# Fitting a nanobody loop to an ACB domain

The site on this eukaryotic ACB domain-containing protein poses a mixed chemical problem. Hydrophobic residues sit among lysines and a glutamate, so a binder must cover nonpolar surface while accommodating charges of both signs.

Target sequence: MSLAENFEAAAAEVKTFTTKPTNEDLLALYGLYKQAKEGDNTTGKPWAVQVEASAKWNAWDSNKGITKEAAMEKYIALVADLKKKYM

Starting nanobody: QVQLQESGGGLVQAGGSLRLSCAASGNISSIKATGWYRQAPGKERELVASITSGGITYYADSVKGRFTISRDNAKNTVYLQMNSLKPEDTAVYYCAASEAIWALLPGGLSIPIDYWGQGTQVTVSS

The two are predicted to dock like this:
Amino acid sequence: MSLAENFEAAAAEVKTFTTKPTNEDLLALYGLYKQAKEGDNTTGKPWAVQVEASAKWNAWDSNKGITKEAAMEKYIALVADLKKKYM
Amino acid sequence: QVQLQESGGGLVQAGGSLRLSCAASGNISSIKATGWYRQAPGKERELVASITSGGITYYADSVKGRFTISRDNAKNTVYLQMNSLKPEDTAVYYCAASEAIWALLPGGLSIPIDYWGQGTQVTVSS
Repeated sequence: MSLAENFEAAAAEVKTFTTKPTNEDLLALYGLYKQAKEGDNTTGKPWAVQVEASAKWNAWDSNKGITKEAAMEKYIALVADLKKKYM
Repeated sequence: QVQLQESGGGLVQAGGSLRLSCAASGNISSIKATGWYRQAPGKERELVASITSGGITYYADSVKGRFTISRDNAKNTVYLQMNSLKPEDTAVYYCAASEAIWALLPGGLSIPIDYWGQGTQVTVSS
């Protein structure tokens, strides 16, 4: 089984959670997903008044420097942990 | 994938009623929640009502008691019955659908919605 296949399976598994994850958990998932799919964040930081966009941007940017493959591994592990909370 | 087609919008006098329809086609077995968002001029898009594949419903406080969401599984169509309409209900109404049963619930960080309709205008005159 490839790492990429396991990563996509984990992403699909998030959709099966029975309750809405907390903002903290959603941001952690988002940041790793973006790093895994697109690599380092090279976008400009949103205006501070755009609270949600800034939180998402920061979550992605905080993973800068890890490889796409490392982000996939971290994402898979995070989903495994979050299943205990939301499934 | 999944296509959503809205209908039923239009102009109505305050106190009147409209029924919006959202017909889904394509790989619809993956859909776990369907709902309606609206966006008034100068305002952020807001969740109005949603229904899960299991029939659990949600309504925004501003529409409770006036709007009813329902689903016809035979037609793969979700309806929004809008009664006692007010000028503040004027907006573009968007059908939305998600593969995640929890995705069309209020509060917290928004998540990307899997599928959107094109929107239908509802205008309520005083």

Numbering is sequential along each chain, with no antibody scheme. The nanobody's CDR3 loop meets target helices carrying V14, K15, N23, L26, L27 and E52, and a target loop carrying F17, T19, K20 and P21. Every structure and binding outcome here is computed, not measured. Each design makes replacements in the parent sequence, the best binder predicted so far.

## CDR3 across the target's loop and helices

The first design combines Y58N, I101P and L105I. Binder Y58, in CDR2, has no steady contact, I101 grazes target K15, F17 and T18, and the L105 backbone hydrogen-bonds to target K20. Association is predicted to be favored over the starting sequence, and this design becomes the parent. N58 stays clear, P101 grazes K15, and I105 keeps the backbone bond. Binder L109 gains a backbone bond to K20, while the S110 side chain loses its bond to target E52. Proline may stiffen the loop, but no replacement can be credited alone.

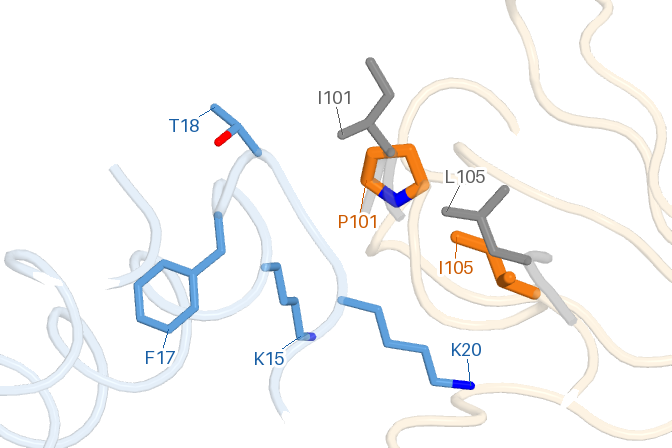
L105I and I101P near target K15, F17, T18 and K20, with old side chains gray, new ones orange and target residues blue. In every panel, a dashed line is a polar contact in that particular model; the description keeps to bonds found in a majority of the models.

S110Y and D114S replace a serine whose backbone bonds to target E52 and an aspartate that forms a salt bridge with target K15. The variant looks like a far worse binder in the prediction, with no reliable pose. Tyrosine may crowd E52, and serine cannot supply the charge that complements K15.

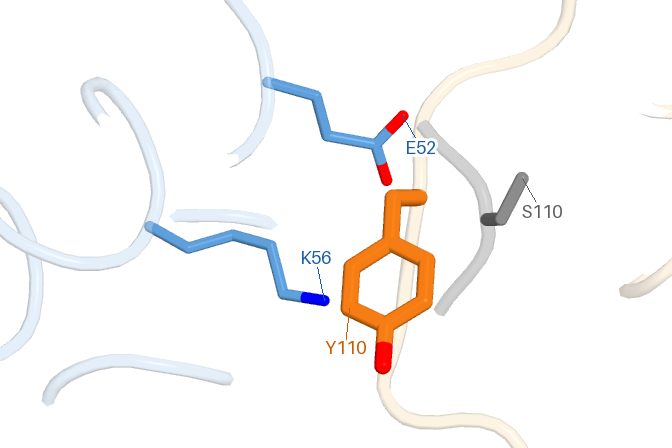
S110Y overlaid on the parent's pose, beside target E52 and K56.

G108F and P112G alter a glycine that brushes target K20 and N23 and a proline with no steady contact. With these replacements, predicted recognition improves, and both are carried forward. F108 rests against target N23, V51, E52 and A55, so the added nonpolar surface plausibly helps, though G112 may contribute by relaxing the loop. Binder S110 regains its side-chain bond to E52, and framework E44 reaches V51, close to the like charge of E52. Backbone-mediated bonds from binder W102, G107 and L109 to target F17, K20 and N23, respectively, are lost.

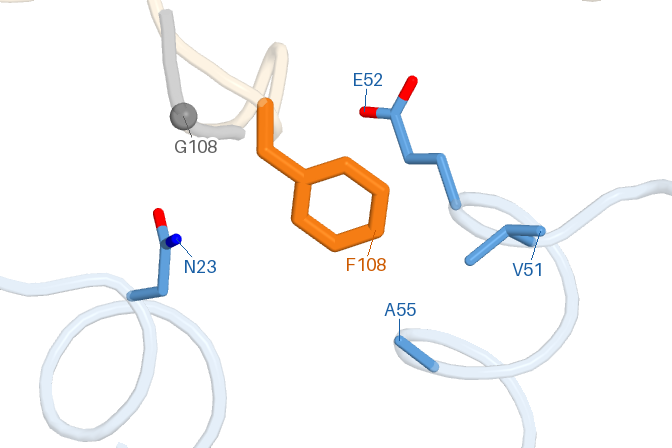
G108F with target N23, V51, E52 and A55.

The binder is next altered by A103V, L109A and S110I. A103 skims target K20, L109 bonds to K20 through its backbone and lies against target N23, L26 and L27, and S110 bonds to target E52. The modelled grip is greatly loosened, and no dependable pose emerges. Alanine probably leaves the target's leucines uncovered, while isoleucine has no hydroxyl to offer E52.

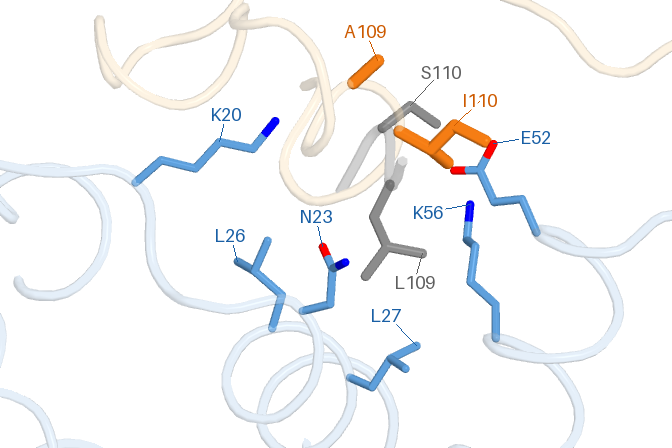
L109A and S110I on the parent's pose, with target K20, N23, L26, L27, E52 and K56.

## The tryptophan site and its neighbors

Binder W102 bonds to the backbone of target V14 and nestles among V14, F17, T19, K20, P21 and L26. W102Y comes with I105W, at a residue touching target K20, and F108Y, at the ring beside target V51 and E52. The predicted interaction suffers greatly. Y102 keeps the hydrogen bond but packs only against K20 and P21. W105 loses the backbone bond to K20, and Y108 shifts to K20 and L26, bonding to the P21 backbone. The smaller ring at 102 probably leaves its site underfilled.

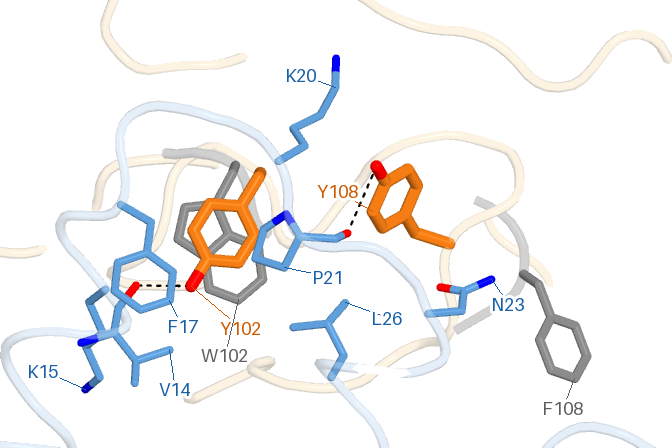
W102Y and F108Y with target V14, K15, F17, K20, P21, N23 and L26.

A100G, W102I and I105T change the same tryptophan and the residues resting on target K15 and K20, respectively. Predicted association is strongly disfavored relative to the parent sequence, and the binder cannot be placed with confidence. Each replacement removes nonpolar surface, and isoleucine also lacks the indole's hydrogen-bond donor, so the losses may compound.

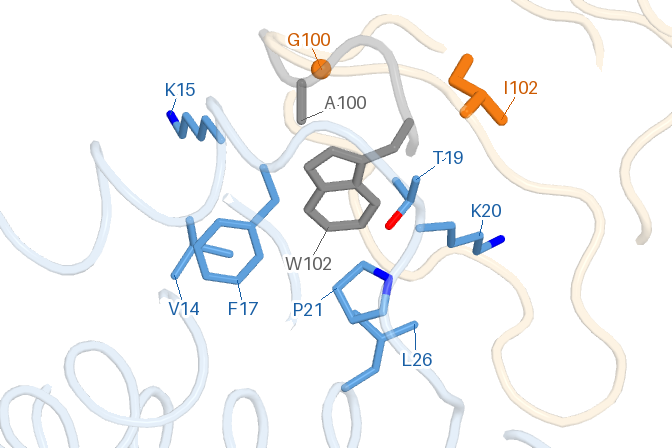
W102I and A100G on the parent's pose, with target V14, K15, F17, T19, K20, P21 and L26.

A100W and G107W enlarge the alanine against target K15 and the glycine that grazes target K20. This variant is predicted to be a much worse binder and has no trustworthy pose. There may be too little room for the rings, or the loop may need glycine's backbone freedom.

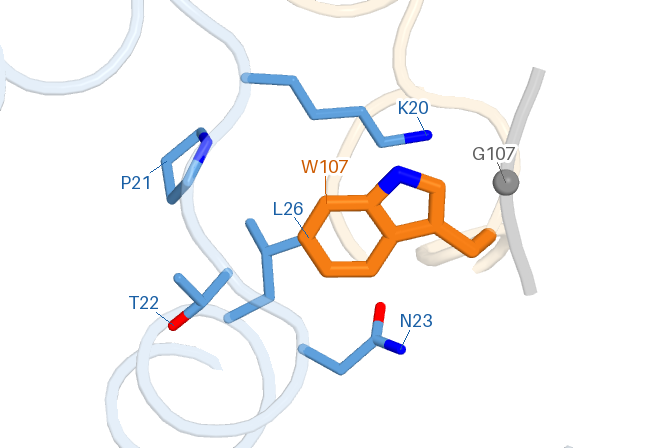
G107W on the parent's pose, near target K20, P21, T22, N23 and L26.

## Charged and hydrophobic contacts along CDR3

Consider E99L, F108R and I111V. E99 forms a salt bridge with target K15, F108 covers the patch around target V51, and I111 contacts target L26, L27, Y30 and K56. Should these be made, recognition is expected to deteriorate sharply. L99 touches K15 without pairing its charge, R108 moves to target K20 and the P21 backbone, and V111 retains only L26. New bonds from binder S110 to K56 apparently cannot offset the lost charge pair and packing.

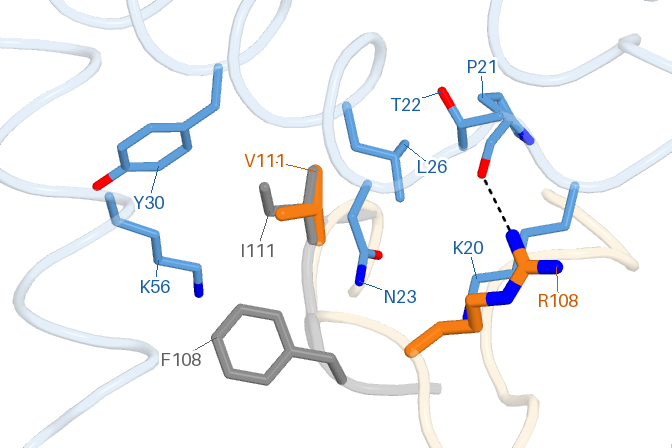
F108R and I111V with target K20, P21, T22, N23, L26, Y30 and K56.

Another design carries A103V, F108L and D114S, at residues that respectively graze target K20, cover the V51 patch and pair with target K15. Its computed grip is much looser. V103 and S114 make no steady contact, L108 moves onto target L26, and binder I105 loses its backbone bond to K20. The missing salt bridge is a plausible cause, though it is not tested alone.

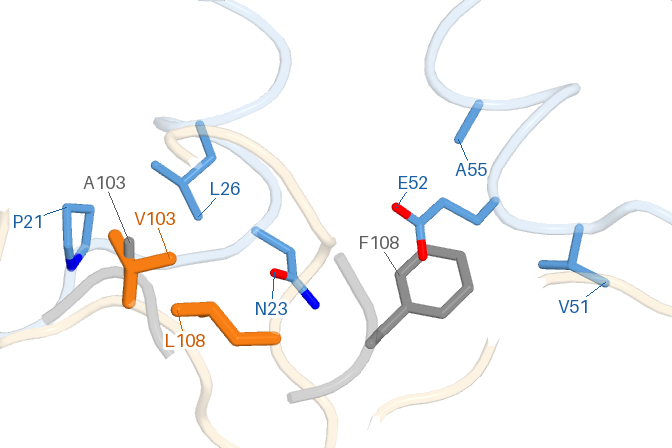
F108L and A103V with target P21, N23, L26, V51, E52 and A55.

S110W and D114S replace the binder's polar partners for target E52 and K15. The modelled interaction suffers badly, leaving no credible pose. As with tyrosine, a large ring may not fit at 110, but both designs share D114S, so the effects cannot be separated.

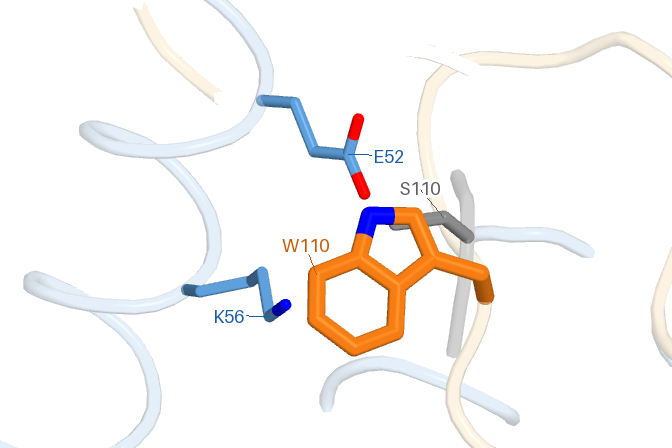
S110W beside target E52 and K56.

W102L and I111L put leucine in place of the tryptophan near target V14 and the isoleucine near target Y30. Association is predicted to be heavily disfavored, and the pose is uncertain. Both positions remain hydrophobic, which suggests that shape, or the indole's hydrogen bond, matters too.

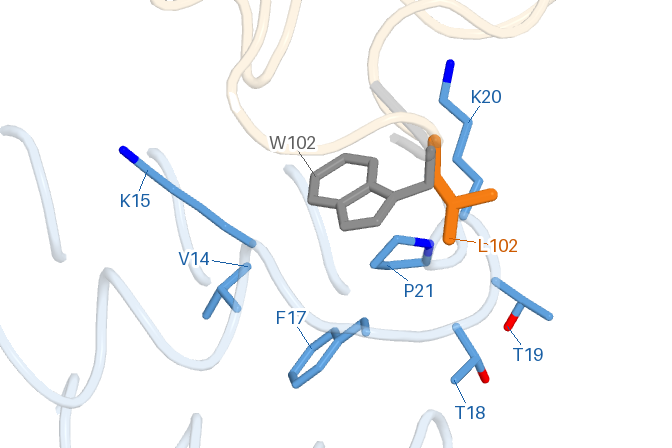
W102L on the parent's pose, with target V14, K15, F17, T18, T19, K20 and P21.

G107E, F108V and L109N rewrite the stretch running past target K20, N23, V51, L26 and L27. The result looks like a far poorer binder in the model, which settles on no convincing arrangement. Asparagine is a poor chemical match for the target's leucines, and the other replacements may distort the turn.

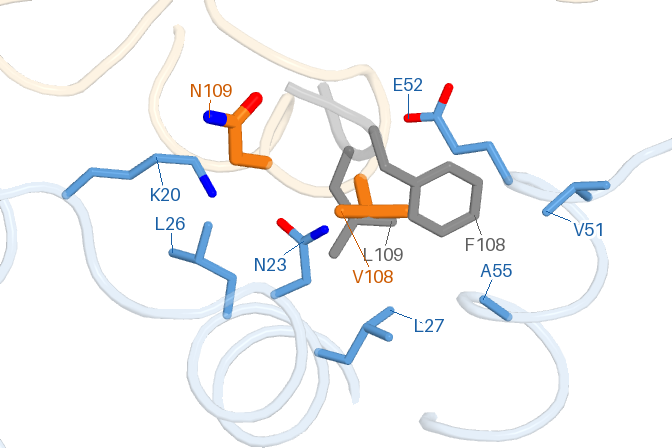
L109N and F108V with target K20, N23, L26, L27, V51, E52 and A55.

## Around target K15 and E52

E99I and A100T change neighbors that both rest on target K15, with E99 also pairing its charge. Predicted recognition deteriorates greatly. Both new side chains still touch K15, but the salt bridge is gone, and binder I111 loses target L27 and K56. Nonpolar contact seems a poor substitute for the charge pair, although these branched residues may also shift the loop.

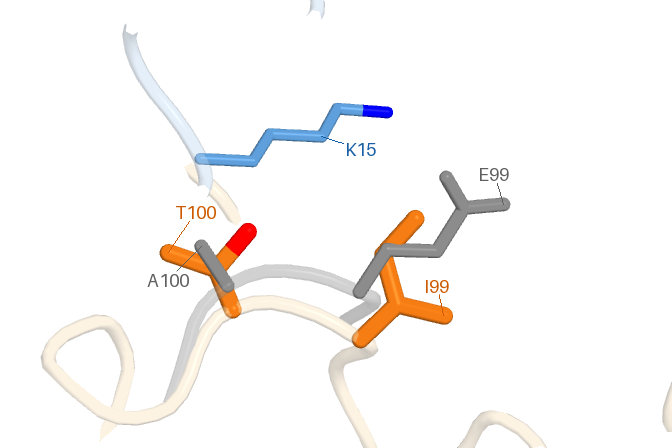
E99I and A100T beside target K15.

P101R and D114F replace a proline that grazes target K15 and an aspartate paired with it. The predicted grip loosens. R101 only brushes K15, F114 lies against it, and binder E44 loses target V51. Removing a negative charge and adding a positive one near this lysine is probably unfavorable.

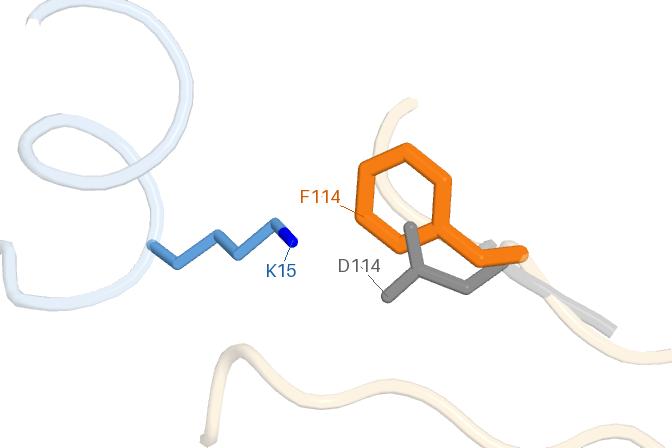
D114F beside target K15.

P106R and S110N alter a proline at the edge of target K20 and the serine bonded to target E52. The computed interaction suffers. R106 still only grazes K20, while N110 keeps the bonds to E52 and adds packing. Binder E99 loses its packing on target K15, and I111 loses target L27. A subtle loop shift or repulsion from K20 could be responsible, but the contacts do not settle it.

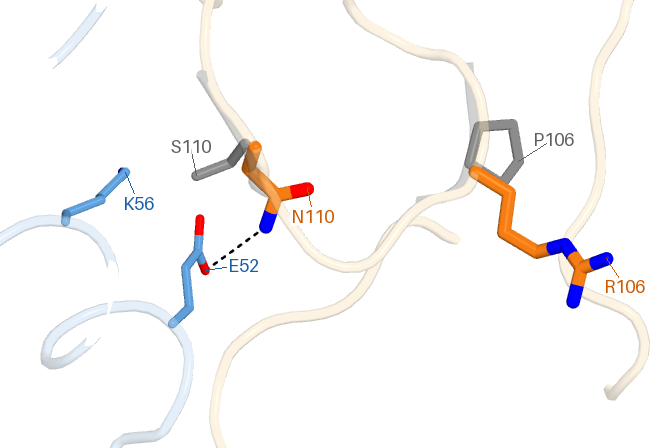
S110N and P106R, with target E52 and K56.

## Around target L26 and L27

A100P and I111S change the alanine on target K15 and the isoleucine on target L26, L27, Y30 and K56. Association is strongly disfavored in the prediction, with no well-defined pose. Serine is likely too small and polar for this patch, and proline may strain the backbone.

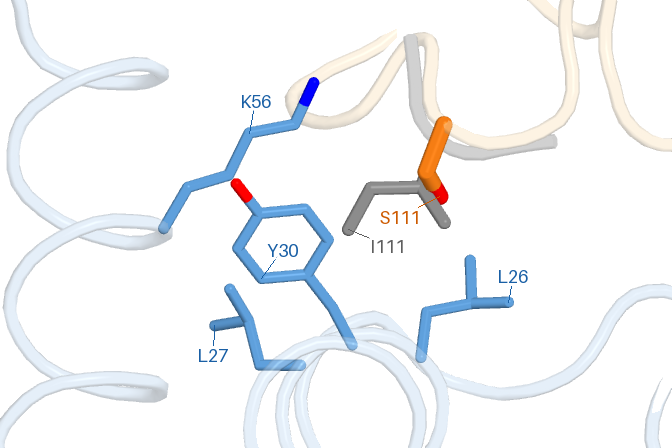
I111S with target L26, L27, Y30 and K56.

I105L and F108L replace the isoleucine touching target K20 and the ring on target N23, V51, E52 and A55. The variant is predicted to be a better binder and becomes the parent sequence. Both leucines lie against K20, and L108 also covers target L26. The backbone bond to K20 passes from binder residue 105 to P106, and the G107 and L109 backbones bond to N23. Binder E44 no longer has its charge close to E52, while W102 gives up packing on target T19 and K20. The loop seems to settle into a better fit. Since F108L also appears in a much poorer design, its value probably depends on the accompanying residues.

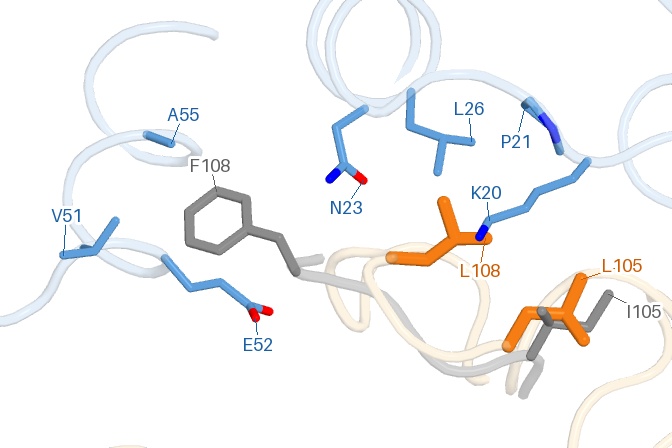
F108L and I105L with target K20, P21, N23, L26, V51, E52 and A55.

L109I and D114E are conservative replacements of the leucine on target N23, L27 and E52 and the aspartate paired with target K15. Should both be made, recognition is expected to deteriorate. Yet I109 keeps its contacts and adds target L26 and K56, E114 preserves the salt bridge, and the binder's S110 backbone gains a bond to K56. The contacts do not explain this result.

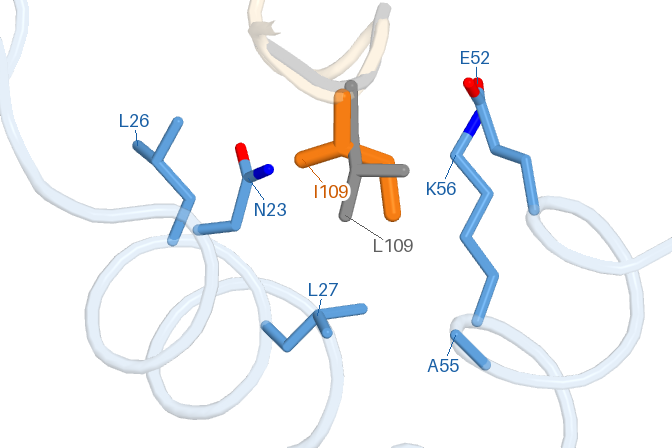
L109I with target N23, L26, L27, E52, A55 and K56.

## What the target asks of a binder

The best design overall carries Y58N, I101P, G108L and P112G, with L105 restored. It is predicted to bind far better than the starting nanobody, with a confidently modelled interface.

Final sequence: QVQLQESGGGLVQAGGSLRLSCAASGNISSIKATGWYRQAPGKERELVASITSGGITNYADSVKGRFTISRDNAKNTVYLQMNSLKPEDTAVYYCAASEAPWALLPGLLSIGIDYWGQGTQVTVSS

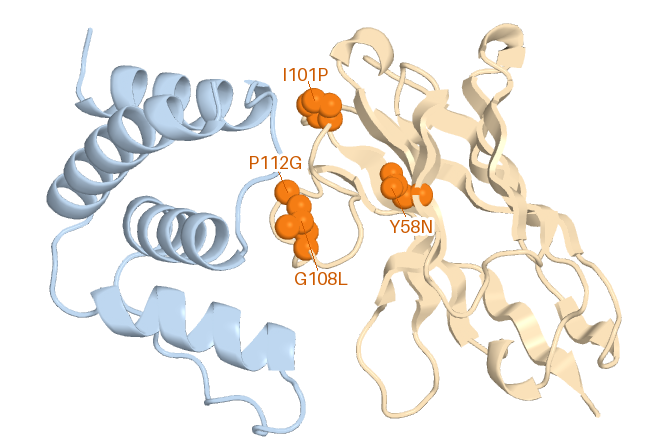
The final complex, with the target pale blue, the binder pale orange and side chains that differ from the start as orange spheres.

Because replacements come in groups, preferences at single positions remain inferences. The predictions favor tryptophan at binder position 102, covering target V14, F17, P21 and L26 and bonding to the V14 backbone. They favor leucines at 105, 108 and 109 and isoleucine at 111, spread over target K20, L26, L27 and Y30. Polar contacts frame this core: E99 and D114 pair with target K15, S110 bonds to target E52, and the backbone at 106, 107 and 109 bonds to target K20 and N23. Framework E44 adds contacts along target Q50 to A53.

The models argue for keeping A100 and G107 small, and against shrinking W102, putting small or polar residues at 109 or 111, adding bulk at 110, or removing either acid beside K15.